# Side-chain replacements in a minibinder against a YbjN protein

The target is a YbjN domain-containing protein from Eubacteriales.

Target sequence: MANMAAKVTAAFFDSEGIKYDLTGENQEVILTGFAMHNRPGTQRLIIHFDDDEEGVAIRAFEIAKFPEEKLDAMYKLVNTLNDRFRWIKFTVDEKDFTITAADDAVIQIDSCAQEVMQCSMQMLGIIDKAYADIMKGIFS

Starting binder sequence: NEFRRKVDALIALVKRLGTGKMRKKGEELVQTIEDGYDRVVNSIKRRGLSKSRRKTAEKMYLLYVPSLIREFREEIKRANQ

The two are predicted to dock like this:
Amino acid sequence: MANMAAKVTAAFFDSEGIKYDLTGENQEVILTGFAMHNRPGTQRLIIHFDDDEEGVAIRAFEIAKFPEEKLDAMYKLVNTLNDRFRWIKFTVDEKDFTITAADDAVIQIDSCAQEVMQCSMQMLGIIDKAYADIMKGIFS
Amino acid sequence: NEFRRKVDALIALVKRLGTGKMRKKGEELVQTIEDGYDRVVNSIKRRGLSKSRRKTAEKMYLLYVPSLIREFREEIKRANQ
Repeated sequence: MANMAAKVTAAFFDSEGIKYDLTGENQEVILTGFAMHNRPGTQRLIIHFDDDEEGVAIRAFEIAKFPEEKLDAMYKLVNTLNDRFRWIKFTVDEKDFTITAADDAVIQIDSCAQEVMQCSMQMLGIIDKAYADIMKGIFS
Repeated sequence: NEFRRKVDALIALVKRLGTGKMRKKGEELVQTIEDGYDRVVNSIKRRGLSKSRRKTAEKMYLLYVPSLIREFREEIKRANQ
């Protein structure tokens, strides 16, 4: 019923003092946020554990917002970012003119908390490293 | 070991509840904890994890078990109000 991988990961977050919400019908979604270093504010992460507990989807929505007239340029930008960086996929949302970073990972029940934490920190680090190029692409 | 001690304490608590809904919920929780432990142990064996990695996996499970027991104790407390 309840997603064990998610609850194990949440218990780890508790032990580390990481604030989060656990949601979803089977408690399979962790909502959290971390302060960024190369841009202002907090990046929210949505961590969605698969029902079979063998995979996880991590999403960082709205890592940047751009004006509608930059849409075509943003497609070229995300292609460049995806070529530069491993692990993470950058995509454009045409409905709200934002950029999303996404990761999908295989997890094991005996190590899922560490795997999710490592993937999350890796994603945030890549977003931080990409931020200057993202801003340049928006404002050039 | 620490896992066995925590489960035994939970079993003792469950037995003190007498018959009823909370006793049944406690018995289900014991089964959930035992099944989850078996899942972790089986994953450790299947993957051939080193001694260090096995210790880490067990540590993570021992973070999860107390959180479940705490939630159950809060349910008991609410049921008694």

All structures and outcomes here are computed predictions, not measurements.

## Trial 1: valine 40 to glutamate

What does an acidic side chain do at this spot on the binder's second helix?

Predicted binding is greatly reduced, so the starting design stays. Val40 rests against the target's Asp110, whereas the variant cannot be placed reliably on the target. Repulsion between neighboring carboxylates is a likely cause.

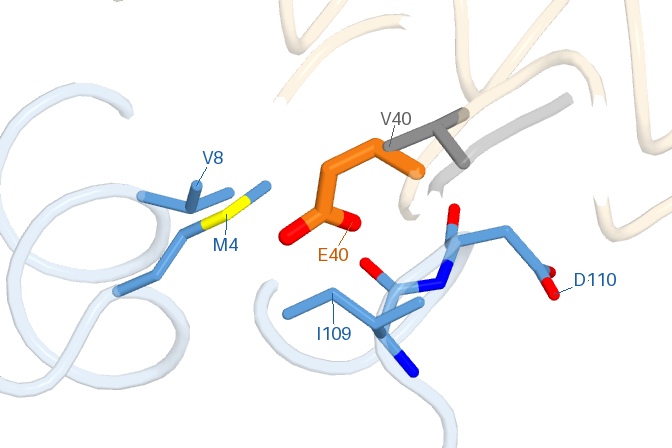
Valine 40 (gray, old) to glutamate (orange, new), overlaid on the earlier pose, with target Met4, Val8, Ile109 and Asp110 in blue. In every panel, a dashed line is a polar contact in that particular model; some don't hold up in repeat predictions, and the text doesn't count them.

## Trial 2: tyrosine 64 to lysine, serine 67 to threonine, glutamate 71 to aspartate

How do these replacements along helix 3 fare together?

They are computed to be strongly unfavorable, leaving the binding arrangement uncertain. Originally, Tyr64 covers target Met4, Lys7 and Val8, Ser67 grazes target Ala11, and Glu71 forms a salt bridge with Lys7. Trading an aromatic ring for a positive charge near Lys7 looks costly, but no replacement can be singled out.

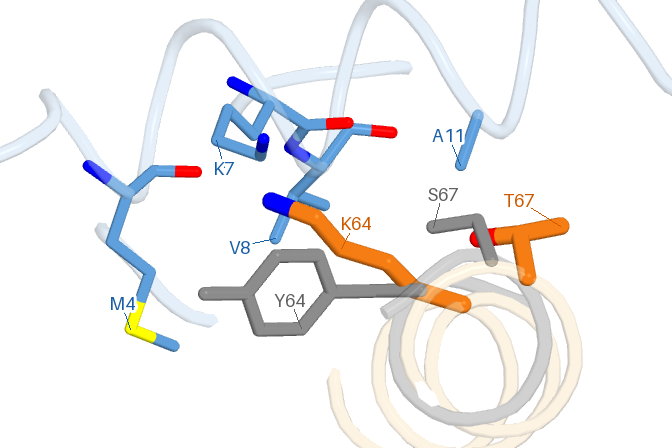
Tyrosine 64 to lysine and serine 67 to threonine, overlaid on the earlier pose beside target Met4, Lys7, Val8 and Ala11.

## Trial 3: arginine 46 to tyrosine, threonine 56 to glutamine, glutamate 71 to tryptophan

What follows when two charged residues turn aromatic and a polar one lengthens?

Predicted binding falls sharply, and no dependable complex emerges. Arg46 and Thr56 only brush target Gln108 and Gln114, respectively. Tryptophan cannot reproduce Glu71's salt bridge to target Lys7, which may explain part of the combined loss.

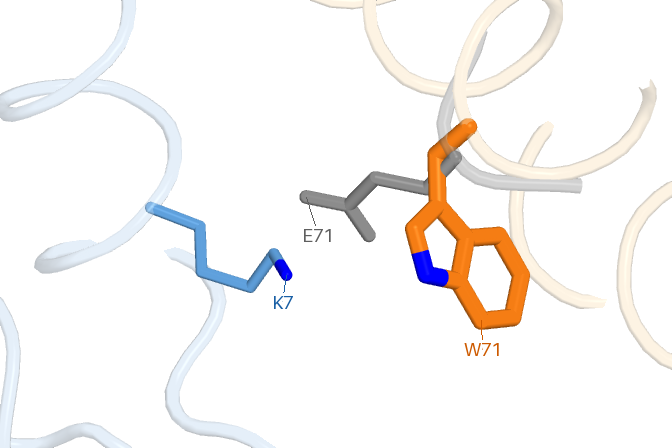
Glutamate 71 to tryptophan, overlaid on the earlier pose beside target Lys7.

## Trial 4: arginine 47 to isoleucine

How does a branched hydrocarbon compare with arginine here on helix 2?

It greatly reduces predicted binding. Arg47 lies against target Gln108 and Asp110 and forms a salt bridge with the latter. Isoleucine lacks both the reach and the charge, probably explaining why the variant finds no convincing placement.

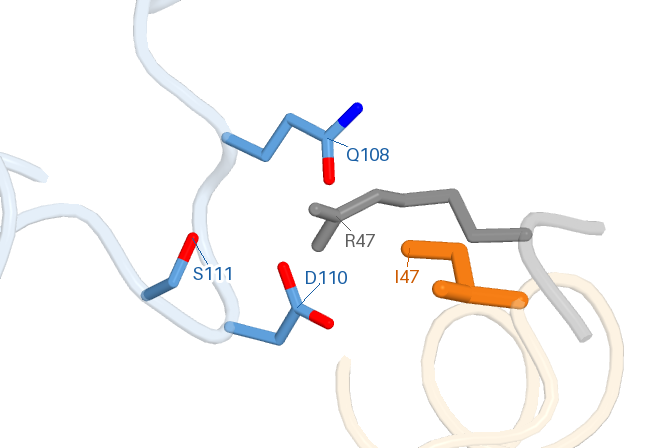
Arginine 47 to isoleucine, with target Gln108, Asp110 and Ser111.

## Trial 5: methionine 60 to aspartate

What happens when this hydrophobic residue on helix 3 becomes a short acid?

Predicted binding is improved, making this the best design so far. Met60 lies against target Phe12 and Gln114. Asp60 instead hydrogen-bonds to Gln114, and binder Thr56 now settles against that glutamine too. A carboxylate is a good acceptor for an amide, and these gains apparently outweigh the lost contact with Phe12.

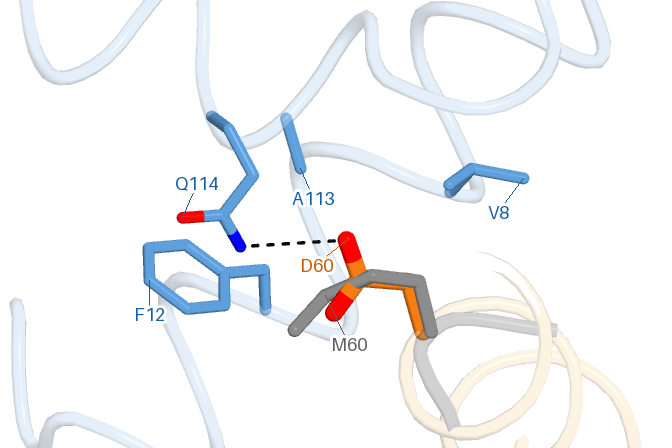
Methionine 60 to aspartate, with target Val8, Phe12, Ala113 and Gln114.

## Trial 6: serine 43 to alanine

Does removing a hydroxyl from helix 2 matter?

Yes, the replacement is computed to be strongly unfavorable. Alanine still touches target Asp110 but loses serine's hydrogen bond to it. That bond seems to be this position's main contribution.

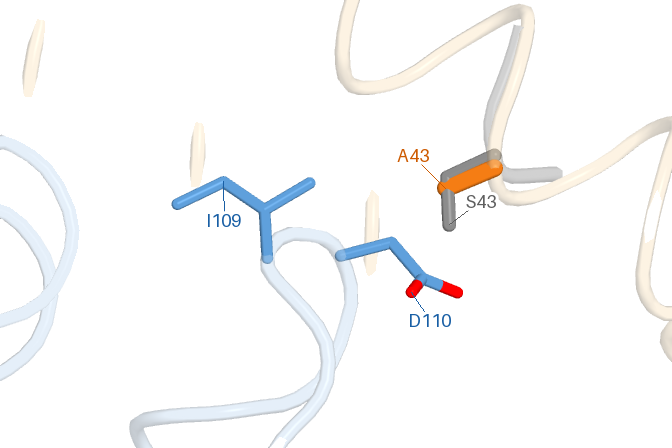
Serine 43 to alanine, with target Ile109 and Asp110.

## Trial 7: valine 40 to methionine

How does a longer, uncharged side chain serve at position 40?

Predicted binding is reduced. Methionine keeps valine's contact with target Asp110, and binder Leu49 also comes to touch that aspartate. The contacts do not explain the decline.

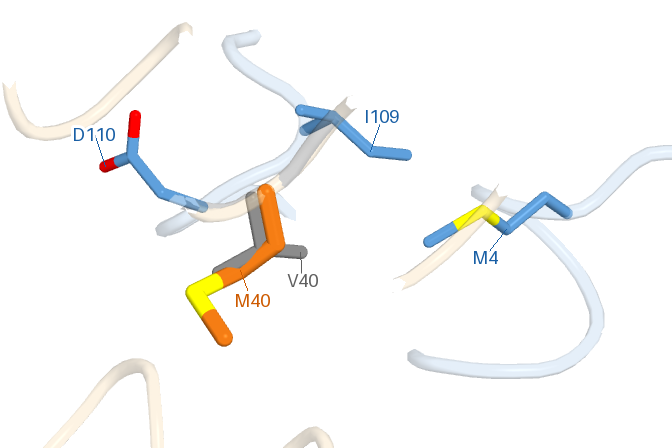
Valine 40 to methionine, with target Met4, Ile109 and Asp110.

## Trial 8: leucine 68 to isoleucine

What comes of moving a side-chain branch closer to the backbone of helix 3?

The change is computed to be unfavorable. Both residues merely skim target Lys7, so the cause may lie within the binder, since isoleucine generally suits helices less well than leucine.

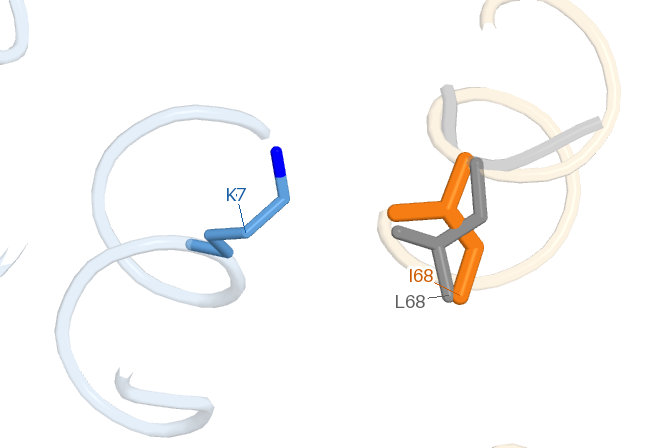
Leucine 68 to isoleucine, with target Lys7.

## Trial 9: glutamate 71 to aspartate

What if position 71 keeps its charge but becomes shorter?

Predicted binding is reduced. Glutamate's salt bridge with target Lys7 gives way to a glancing contact. Aspartate, one methylene shorter, apparently cannot bring its charge close enough.

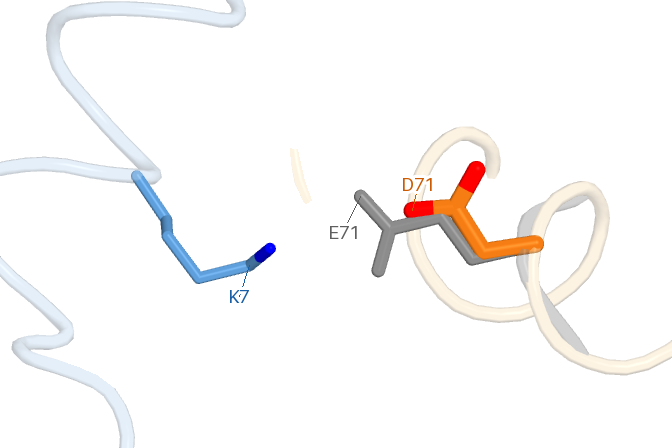
Glutamate 71 to aspartate, with target Lys7.

## Trial 10: alanine 57 to arginine

How does a long, positive side chain fare here on helix 3?

It is computed to be highly unfavorable. Ala57 sits against target Asp110, and the variant has no reliable docked arrangement. Although arginine could attract aspartate, it probably cannot fit where a methyl group sits.

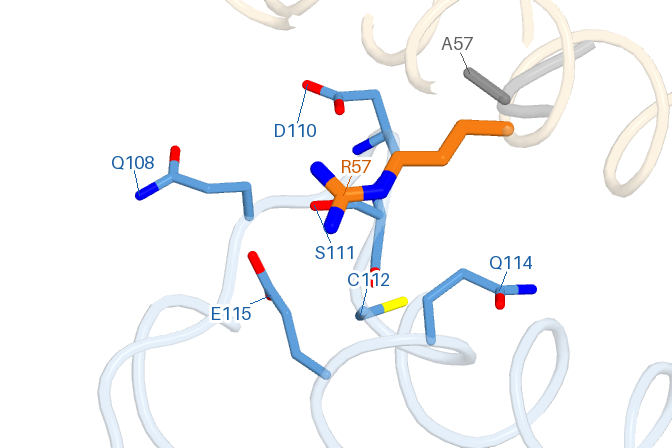
Alanine 57 to arginine, overlaid on the earlier pose near target Asp110, Ser111, Gln114 and Glu115.

## Trial 11: alanine 12 to arginine, valine 40 to isoleucine, aspartate 60 to methionine

What results from restoring Met60 alongside replacements in helices 1 and 2?

Predicted binding is reduced. Position 12 makes no lasting target contact either way, while Ile40 extends valine's contact with target Asp110 to Met4 and Ile109. Met60 regains target Phe12, but the hydrogen bond to target Gln114 disappears, as does binder Thr56's packing there. This reversal of trial 5 plausibly contributes, though the other replacements may too.

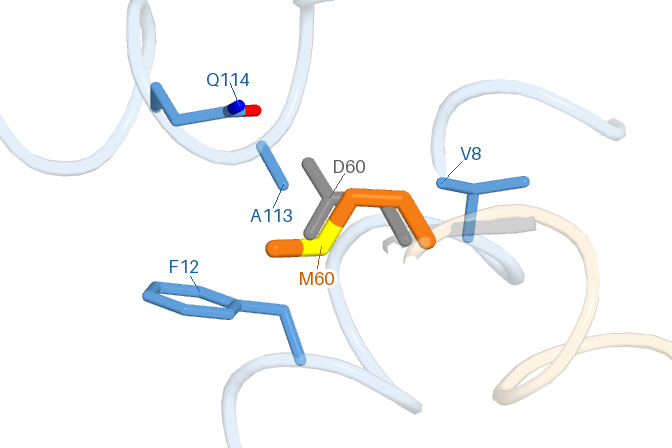
Aspartate 60 to methionine, with target Val8, Phe12, Ala113 and Gln114.

## Trial 12: leucine 68 to tyrosine

What does an aromatic ring do at position 68?

Predicted binding drops steeply. Leu68 hardly reaches target Lys7, yet with tyrosine the binder's placement becomes uncertain. So faint a contact explains little; the ring may disturb local packing.

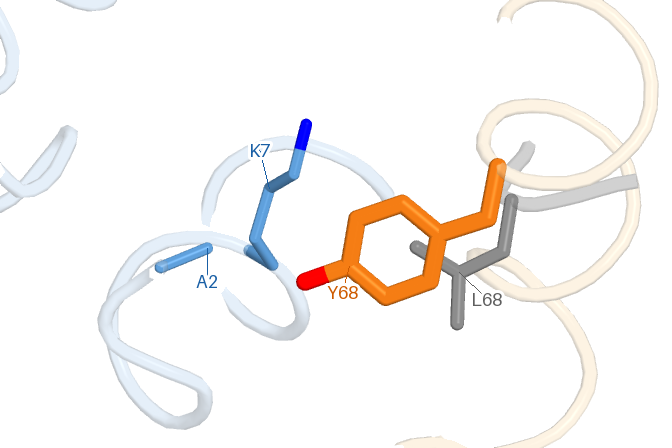
Leucine 68 to tyrosine, with target Ala2 and Lys7.

## Trial 13: arginine 39 to tyrosine

How does exchanging this helix 2 charge for a ring turn out?

It is computed to be strongly unfavorable, with no trustworthy complex. Arg39 forms a salt bridge with target Glu53 and leans on target Ile109. Tyrosine offers a packing surface, but presumably cannot compensate for the missing charge.

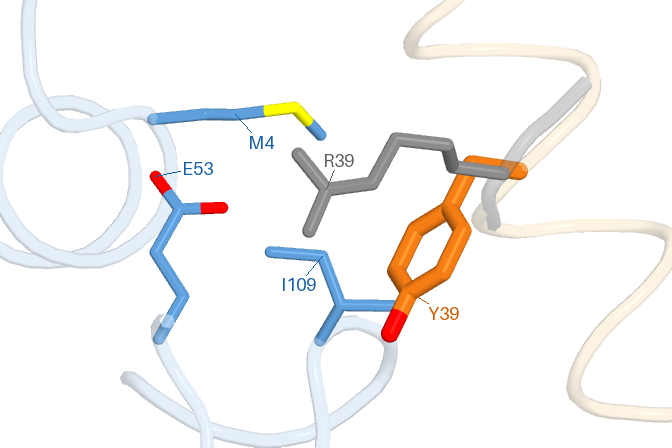
Arginine 39 to tyrosine, overlaid on the earlier pose beside target Met4, Glu53 and Ile109.

## Trial 14: arginine 16 to lysine, threonine 56 to isoleucine, tyrosine 61 to phenylalanine

What happens when helix 3 loses two hydroxyls and helix 1 swaps basic residues?

Predicted binding is improved, and all three replacements carry forward. Ile56 meets target Gln114 and Phe61 meets target Met4, as their predecessors do, while position 16 still has no stable target contact. More hydrophobic packing might help, but the unchanged partners do not reveal which replacement matters.

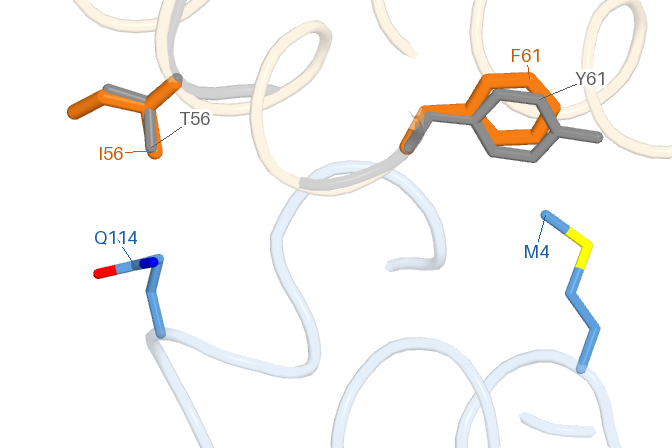
Threonine 56 to isoleucine and tyrosine 61 to phenylalanine, with target Met4 and Gln114.

## Trial 15: proline 66 to lysine

What is the effect of replacing a proline within helix 3?

The replacement is computed to be favorable and joins the best design so far. Neither residue steadily touches the target. Elsewhere, binder Leu49 gains contact with target Asp110, and binder Leu63 loses target Phe12. Proline interrupts helical hydrogen bonding, so removing it may let the helix settle into a more suitable shape.

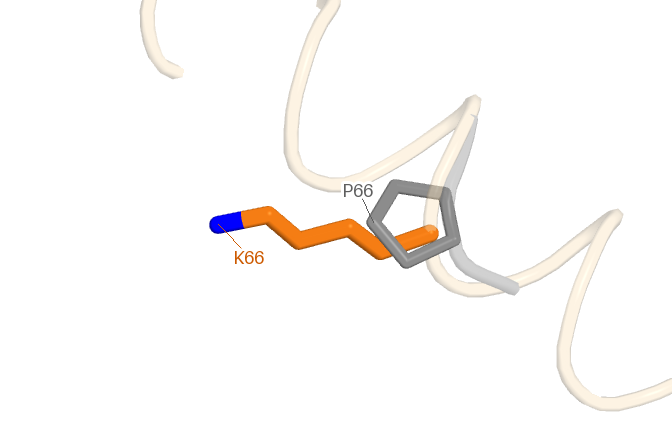
Proline 66 to lysine, with no target residue near enough to draw.

## Trial 16: arginine 39 to glutamate, arginine 47 to asparagine, leucine 68 to tryptophan

How do a reversed charge, a neutral amide and a large ring combine?

Predicted binding is greatly reduced, and the complex is poorly defined. The arginines' salt bridges to target Glu53 and Asp110 are no longer possible, and Glu39 may repel Glu53. Tryptophan also adds bulk where leucine grazes target Lys7. Each replacement's share is unknown.

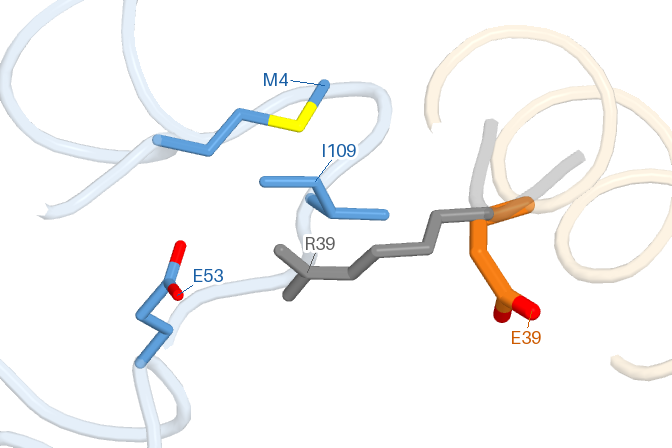
Arginine 39 to glutamate, overlaid on the earlier pose beside target Met4, Glu53 and Ile109.

## Trial 17: arginine 39 to leucine, arginine 46 to leucine, leucine 68 to glutamate

What if helix 2 becomes more hydrophobic while helix 3 gains an acid?

The combination is computed to be highly unfavorable. Leu39 loses the salt bridge to target Glu53 and only skims Met4 and Ile109. Position 46 gives up its faint contact with target Gln108, and binder Leu49 leaves target Asp110. Glu68 gains a salt bridge with target Lys7, apparently too little to compensate.

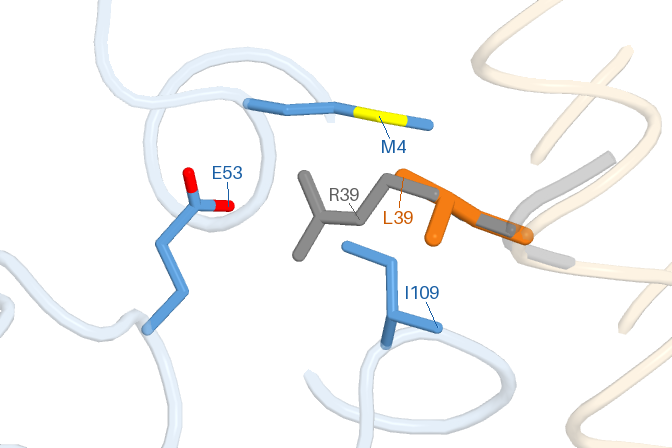
Arginine 39 to leucine, with target Met4, Glu53 and Ile109.

## Trial 18: isoleucine 56 to threonine

Does returning position 56 to threonine make a difference?

Predicted binding is essentially unchanged, and Ile56 stays. Both side chains rest against target Gln114. This suggests that the gain in trial 14 owes more to binder Phe61, Lys16 or both, though neither is tested alone.

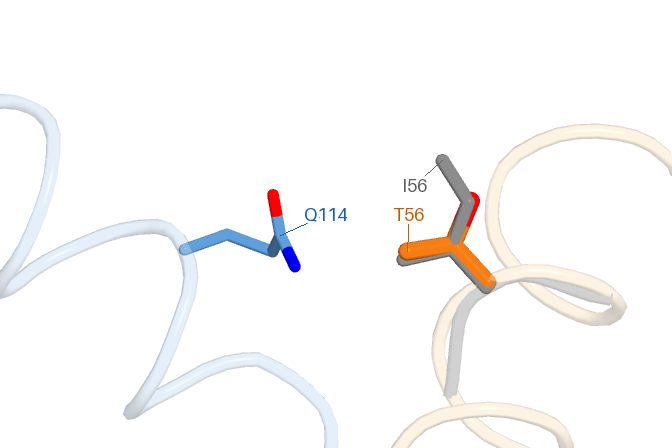
Isoleucine 56 to threonine, with target Gln114.

## Trial 19: arginine 39 to isoleucine

How does a branched hydrocarbon at position 39 fare on its own?

Predicted binding is sharply reduced. Isoleucine keeps the contact with target Ile109 but loses Met4 and the Glu53 salt bridge. A new hydrogen bond from binder Arg47 to target Ser111 does not make up the difference. Arginine's length and charge probably both matter.

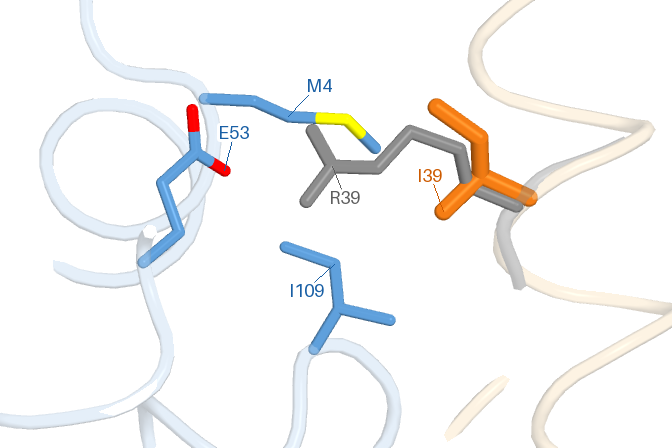
Arginine 39 to isoleucine, with target Met4, Glu53 and Ile109.

## The resulting design and what the target favors

The best design overall comes from trial 15, with predicted binding greatly improved over the start. It carries arginine 16 to lysine, threonine 56 to isoleucine, methionine 60 to aspartate, tyrosine 61 to phenylalanine and proline 66 to lysine.

Final binder sequence: NEFRRKVDALIALVKKLGTGKMRKKGEELVQTIEDGYDRVVNSIKRRGLSKSRRKIAEKDFLLYVKSLIREFREEIKRANQ

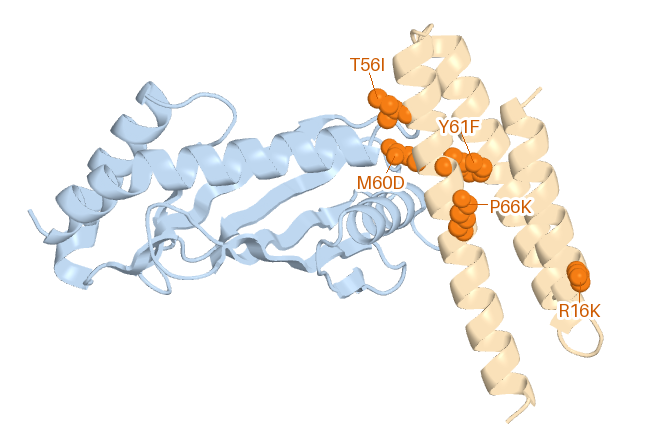
The final complex, with the target pale blue, the binder pale orange and side chains that differ from the start as orange spheres.

The predictions favor a binder that surrounds the target's loop residue Asp110 with a positive charge from Arg47, a hydroxyl from Ser43 and a small side chain at Ala57. They also favor long, charged partners elsewhere: Arg39 for target Glu53 and Glu71 for target Lys7. Near target Gln114, hydrogen-bonding Asp60 is preferred to methionine, while position 56 accepts isoleucine or threonine. Aromatic Phe61 and Tyr64 cover the helical patch around target Met4, although their separate contributions are untested.

Within the binder, the predictions prefer lysine to proline at position 66, and Val40 and Leu68 to the alternatives tried. They disfavor removing or shortening the salt-bridging side chains, adding an acid at position 40, and crowding position 57 with arginine.